Student: The target is an ECF subfamily RNA polymerase sigma factor from Streptomyces.

Target sequence: MRRRLERGEAAALAELYDRFASLAYGIAQRVLSDEDATARVTREVFGRIWATPDSFDPEQGPMRSWIADEAHRLAVARLRRREGTGAGSAERIRTASTLARADYIVTAMPAPLREALELARGGRTDYREVARELGISDAEARRRLRLGLQLLSSAATYPDGGADDVRREHRG

Starting binder: PSPVEQLIDKLVGPSNADIDEVLSLMREIKSDEKLKGAFLVFAFYAVSVFSGENKEKVKEVINE

Here is the predicted structure of the unmutated complex.
């Protein structure tokens, strides 16, 4: 994919847009709510892919993850500019960012985990009902729900996107 | 042991989980500044796990 973009193949960008525009839009909409700003963030994500394809690093993860992270980052930046520094703005920005990141994790996780979590959210309060609906064992339903919740908790526990410990060198 | 992992175990366990243990874990997670994001995510899912009076108790912790 990146090599096709580096060669200027418009079909490559169109393929990425067809596959991932709804993901980028969904993340931006969760943060911004404003349809015009959401559409602008969505276009900006793919505009950056087109303009600087080497900014996408396949060593850091799949294209889906990069697009989602970029949509989230751009949407949060726009929200921060609108909210300013008023009372409670930092908390509202953090809440919107956390919920948008949780939504990304749900949409990006393996389908079996997502399906189990969505059933639980839909009013299924017992993993055994999830098991019956999915046609799997009780133990497997519990395993899927646990893994899904663990993925969600890791996204919420590390809001700045992970391995920043190297950047916080101690001079003591 | 992480209070987040303990809460996950309670939420995915048998429906007879001790509500007082769940509420205590939720308050612990809510009070930790590093875990505020996790609290928001689990608050949303924890409400769906319980019914009746226990659901109202969970909502009270969320709104504190």
């Amino acid at each position: 994919m990146r090599r096709r973009l580096e060669r200027g193949e418009a079909a490559a960008l169109a393929e990425l847009y067809d596959r991932f525009a709804s993901l980028a839009y969904g993340i931006a909409q969760r943060v911004l709510s404003d349809e015009d700003a959401t559409a602008r963030v969505t276009r900006e994500v793919f505009g950056r892919i087109w303009a600087t394809p080497d900014s996408f690093d396949p060593e850091q993860g799949p294209m889906r993850s990069w697009i989602a992270d970029e949509a989230h980052r751009l949407a949060v930046a726009r929200l921060r500019r609108r909210e300013g520094t008023g009372a409670g703005s930092a908390e509202r920005i953090r809440t919107a960012s956390t919920l948008a990141r949780a939504d990304y994790i749900v949409t990006a996780m393996p389908a079996p985990l997502r399906e189990a979590l969505e059933l639980a959210r839909g009013g299924r309060t017992d993993y055994r009902e999830v098991a019956r609906e999915l046609g799997i064992s009780d133990a497997e339903a519990r395993r899927r729900l646990r893994l899904g919740l663990q993925l969600l908790s890791s996204a919420a526990t590390y809001p700045d996107g992970g391995a920043d410990d190297v950047r916080r060198e101690h001079r003591g | 042991p992480s209070p987040v992992e303990q809460l996950i175990d309670k939420l995915v366990g048998p429906s007879n989980a001790d509500i007082d243990e769940v509420l205590s874990l939720m308050r612990e997670i809510k009070s930790d500044e590093k875990l505020k994001g996790a609290f928001l995510v689990f608050a949303f899912y924890a409400v769906s796990v319980f019914s009746g009076e226990n659901k109202e108790k969970v909502k009270e912790v969320i709104n504190e």

Tutor: All structures and binding outcomes here are computed predictions, not measurements.

Student: What's the verdict on V41A in the binder?

Tutor: Neutral, with predicted binding about unchanged, so V41 stays. Alanine still touches target L152, but the pose shifts: binder F44 gains target A102, while binder V12 and L40 lose target R146 and T95, respectively.

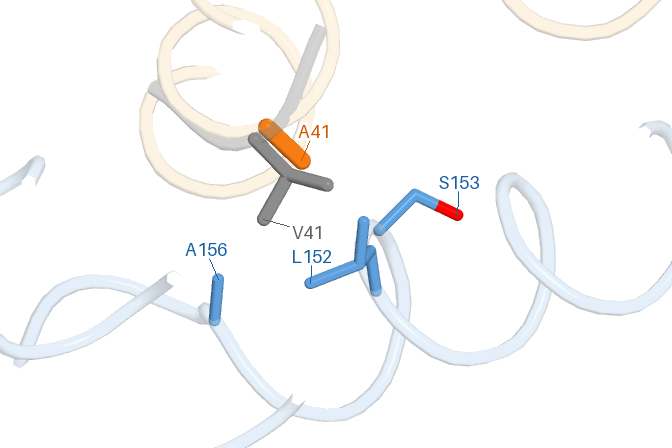
V41A, with the old binder overlaid on the new pose: old side chain gray, new orange, and target L152, S153 and A156 blue. Only one of the repeated predictions is pictured each time, with dashes for its possible hydrogen bonds; the text follows the consensus of the predictions, so the two can differ.

Student: Does F42L make the binder stick better?

Tutor: Yes, predicted binding improves, and the change is kept. Like phenylalanine, leucine rests against target L149 and S153. Binder A38 now reaches S153 too, though binder F44 loses target R121. The smaller side chain may let the binder's third helix settle closer.

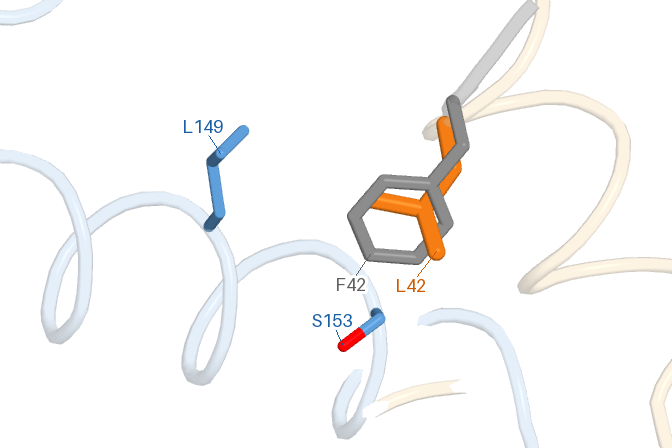
F42L beside target L149 and S153.

Student: I need something at least as good as the best design so far. Does K36N clear that bar?

Tutor: Yes, it is predicted to match it, but isn't adopted. Lysine forms a salt bridge with target E91 while sitting near the positive target R94; asparagine only grazes R94. Losing an attraction and a repulsion together may cancel out.

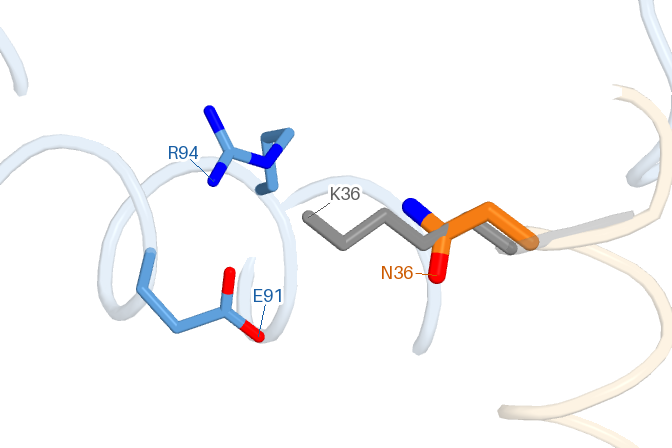
K36N beside target E91 and R94.

Student: What's the verdict on D9E?

Tutor: Neutral in the predictions, so D9 stays. Aspartate already pairs with target R146. The longer glutamate lies along that arginine and bridges to target R142 as well, with no evident benefit.

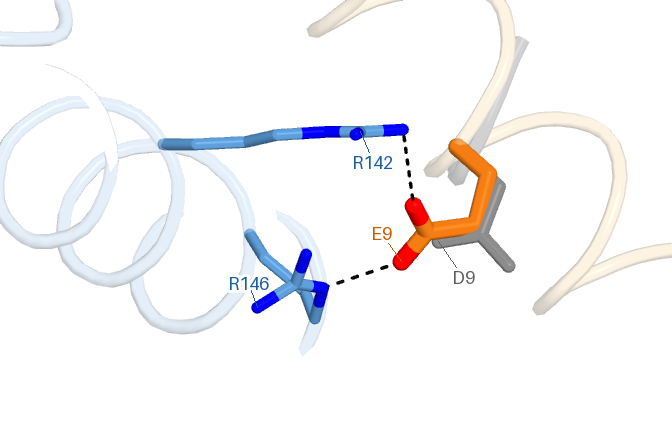
D9E with target R142 and R146.

Student: Does S51T improve binding?

Tutor: No, modelled binding stays roughly where it was, and S51 remains. This loop serine has no steady target contact, and threonine merely brushes target R124.

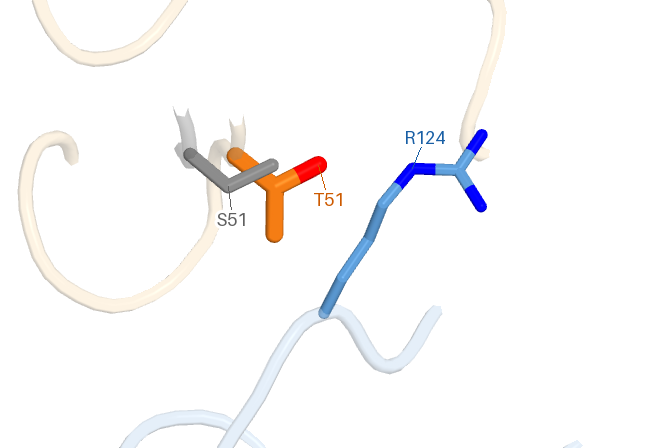
S51T near target R124.

Student: Does F44H hold up against the best design so far?

Tutor: Yes, it is predicted to surpass it, and is carried forward. Both rings lie against target L99, so the contacts don't explain the gain. A smaller, more polar ring may simply suit this spot on the third helix.

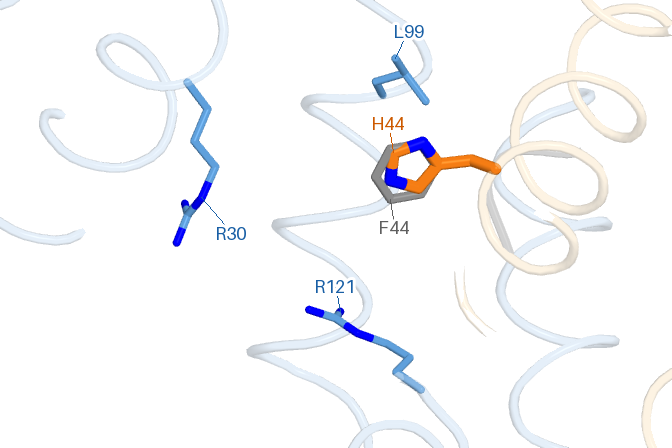
F44H with target R30, L99 and R121.

Student: What's the verdict on I8T?

Tutor: Unfavourable, with weaker predicted binding, so I8 stays. From the binder's first helix, isoleucine touches target R146, L149 and Q150. Threonine loses Q150, probably because it is shorter, and offers less nonpolar surface to the rest.

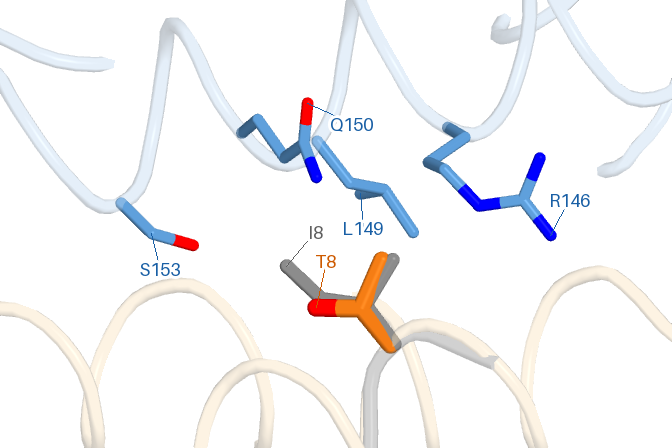
I8T with target R146, L149, Q150 and S153.

Student: Does S48K make the binder stick better?

Tutor: No, expected binding is about the same, so S48 remains. Either side chain leans on target R121, and a new contact between binder P14 and target Y127 brings no clear advantage.

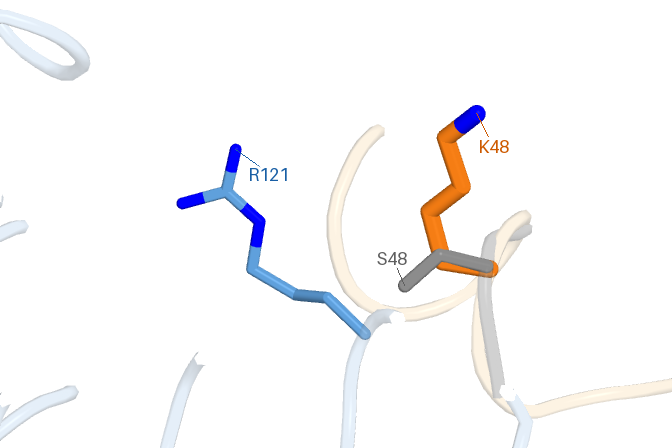
S48K beside target R121.

Student: Is V12I at least as good as the best design so far?

Tutor: Yes, it is predicted to be better, and is kept. At this first-helix position, valine touches only target L145. Isoleucine also reaches target R142 and R146, and its backbone hydrogen bonds to the backbone of target Y127. The extra carbon plausibly fills space beside the arginines' nonpolar stems and helps align the main chain.

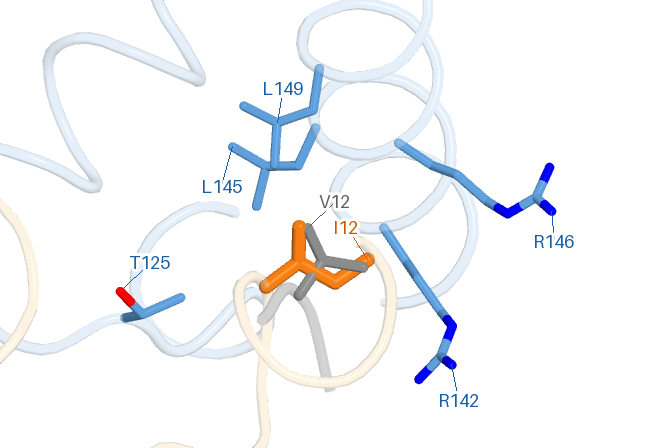
V12I among target T125, R142, L145, R146 and L149.

Student: What's the verdict on I8L?

Tutor: Strongly unfavourable, with much weaker predicted binding, so I8 stays. Leucine keeps target L149 and Q150 but loses R146. Binder A38 and L42 also lose target S153 and L149, respectively. Since threonine costs less and, like isoleucine, branches next to the backbone, that shape seems to matter alongside nonpolar bulk.

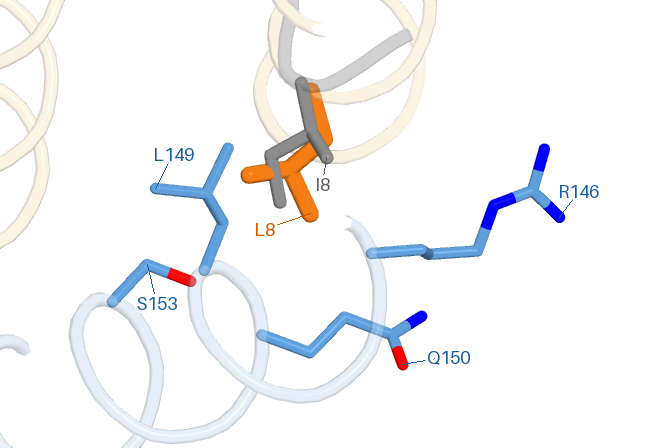
I8L with target R146, L149, Q150 and S153.

Student: Does I12K strengthen binding?

Tutor: No, predicted binding is far worse, and I12 stays. Isoleucine's snug contacts and the backbone bond to target Y127 disappear, and lysine puts a positive charge near target R146. Binder D9 loses its salt bridge to that arginine, while binder S15 and A38 part from target D126 and S153. Repulsion probably compounds the lost fit.

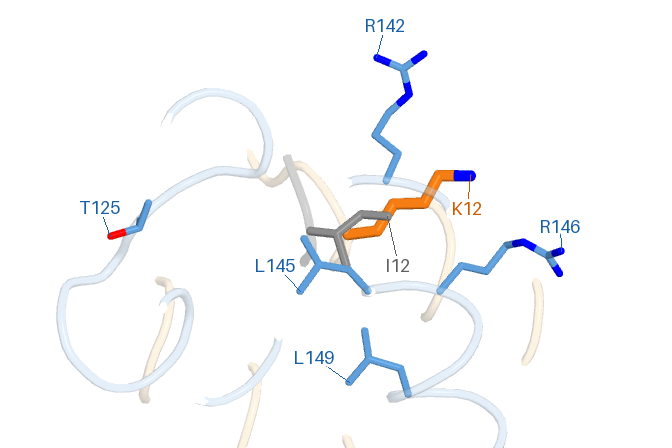
I12K among target T125, R142, L145, R146 and L149.

Student: Does L40V clear the bar set by the best design so far?

Tutor: Yes, it matches it in the predictions, though L40 is retained. From the third helix, leucine touches target T95 and T98. Valine adds target L99, but binder L42 loses target S153, perhaps offsetting the gain.

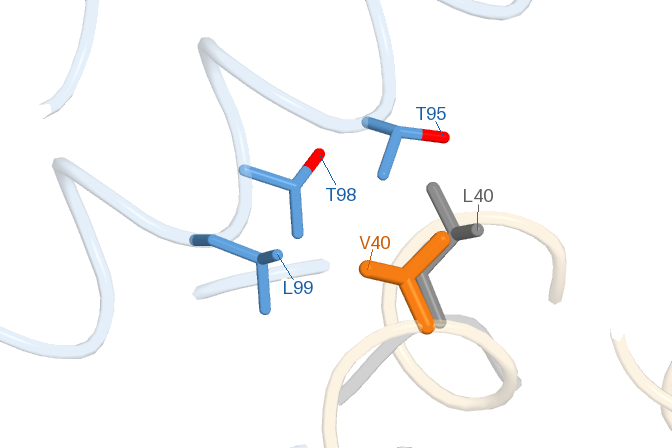
L40V with target T95, T98 and L99.

Student: What's the verdict on V49N?

Tutor: Neutral, with computed binding about unchanged, so V49 stays. Both residues meet T125 in a target loop, which appears to tolerate a polar or nonpolar neighbour.

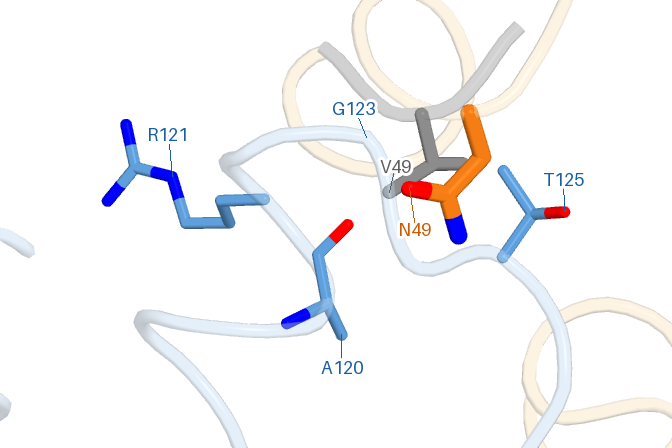
V49N near target A120, R121, G123 and T125.

Student: Does E33L help the binder stick?

Tutor: No, predicted binding hardly moves, and E33 remains. In this trial, neither side chain at this loop position makes lasting contact with the target.

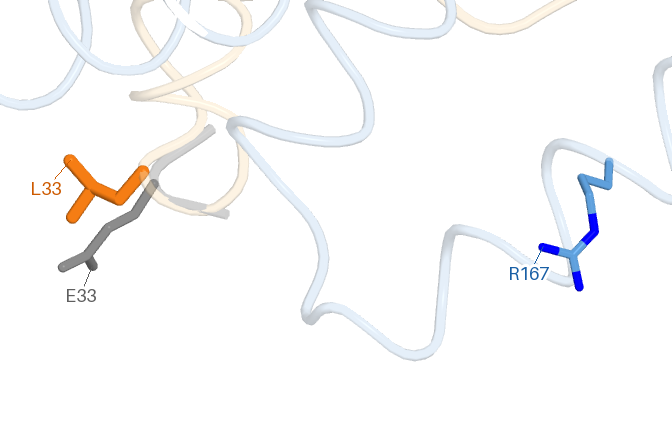
E33L shown with target R167.

Student: Does D9T measure up to the best design so far?

Tutor: Yes, it is predicted to draw level, but isn't adopted. A hydrogen bond replaces the salt bridge to target R146, and binder S15 loses target D126. A polar partner for that arginine seems sufficient, even without a charge.

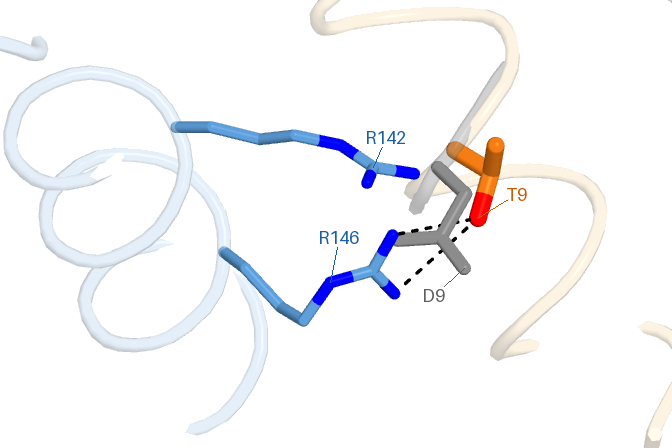
D9T with target R142 and R146.

Student: What's the verdict on I12L?

Tutor: Very unfavourable, with far weaker modelled binding, so I12 stays. Leucine keeps target L145 and R146 and adds L149, but loses R142 and the backbone bond to Y127. Binder S15, L42 and S48 also lose target D126, S153 and R121, respectively. With size and charge unchanged, the position of the branch is the likely cause.

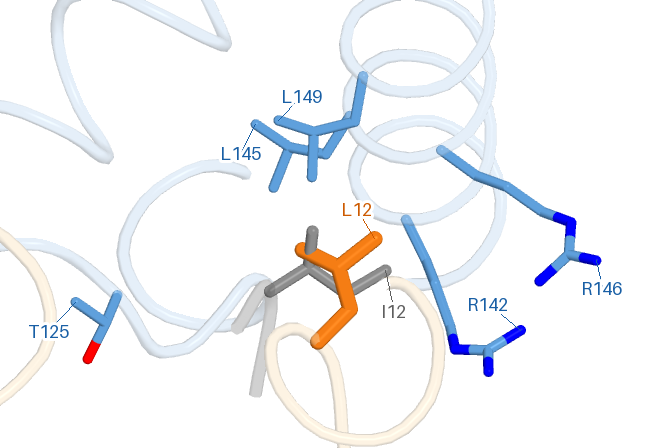
I12L among target T125, R142, L145, R146 and L149.

Student: Does G37F make the binder stick better?

Tutor: No, predicted binding stays about level, so G37 remains. Glycine, in the third helix, only skims target T98 and A156, whereas phenylalanine spreads across target T98, R101, S153 and A155. The contacts don't explain why this earns nothing.

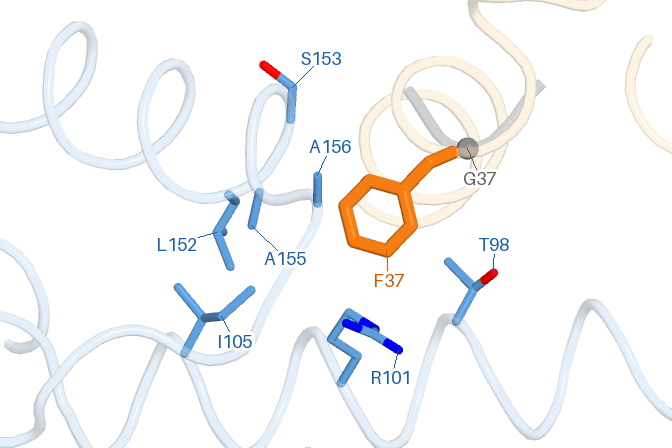
G37F with target residues including T98, R101, S153 and A155.

Student: Does I12Y at least equal the best design so far?

Tutor: No, it is predicted to fall far short, and I12 stays. Tyrosine touches target L145 and L149 but loses R142, R146 and the bond to Y127. The pose shifts: binder Y45 gains target L152, and binder S48 trades target R121 for a hydrogen bond to the backbone of target A120. Binder S15 and L42 lose target D126 and S153. The ring is probably too bulky for the earlier arrangement.

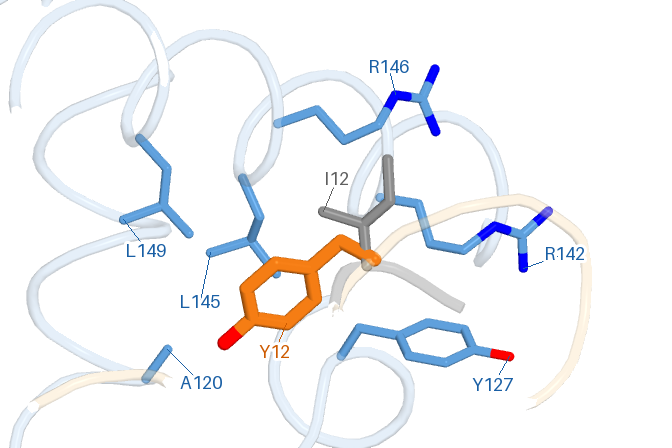
I12Y, with the old binder overlaid on the new pose, among target A120, Y127, R142, L145, R146 and L149.

Student: What's the verdict on L40I?

Tutor: Favourable: predicted binding improves, and the change is kept. Isoleucine retains leucine's contacts with target T95 and T98 and adds R94 and L99. Valine also reaches L99 without a net gain, so the benefit may need both branching near the backbone and isoleucine's extra length.

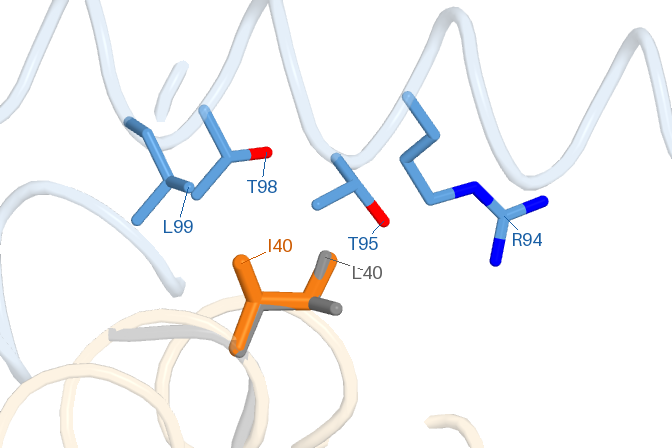
L40I with target R94, T95, T98 and L99.

Student: Which design is best overall?

Tutor: The one combining F42L, F44H, V12I and L40I. It is predicted to bind far better than the start, with a confidently modelled interface.

Final binder: PSPVEQLIDKLIGPSNADIDEVLSLMREIKSDEKLKGAFIVLAHYAVSVFSGENKEKVKEVINE

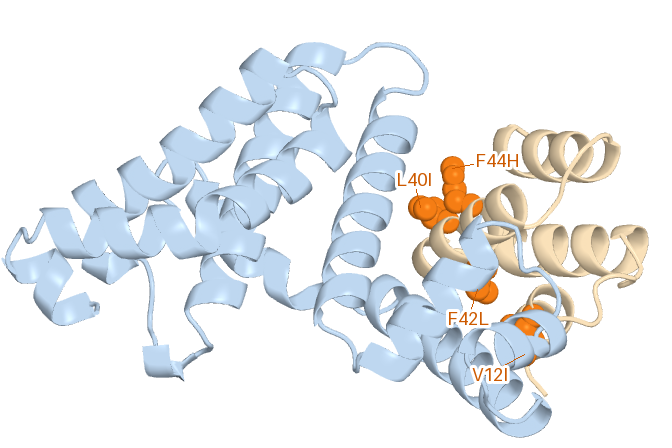
The whole final complex, with the target pale blue, the binder pale orange and side chains that differ from the start as orange spheres.

Student: What does this target want from a binder?

Tutor: The predictions favour closely fitting nonpolar side chains against the target helix spanning R142 to S153. Binder positions 8 and 12 are the most sensitive of those tried, and both prefer isoleucine. I8 meets target R146, L149 and Q150, while I12 meets target L145 and R146 and bonds through its backbone to target Y127.

On the binder's third helix, they favour isoleucine at 40 against target R94, T95, T98 and L99. They also prefer leucine at 42, against target L149, and histidine at 44, against target L99, over phenylalanine at either place. Binder position 9 accepts aspartate, glutamate or threonine as a partner for target R146, and the changes tried at binder positions 33, 36, 37, 41, 48, 49 and 51 make little difference.

The predictions argue against threonine or leucine at 8, and against lysine, leucine or tyrosine at 12. Leucine is no safe substitute for isoleucine here, and added contact alone does not ensure better predicted binding.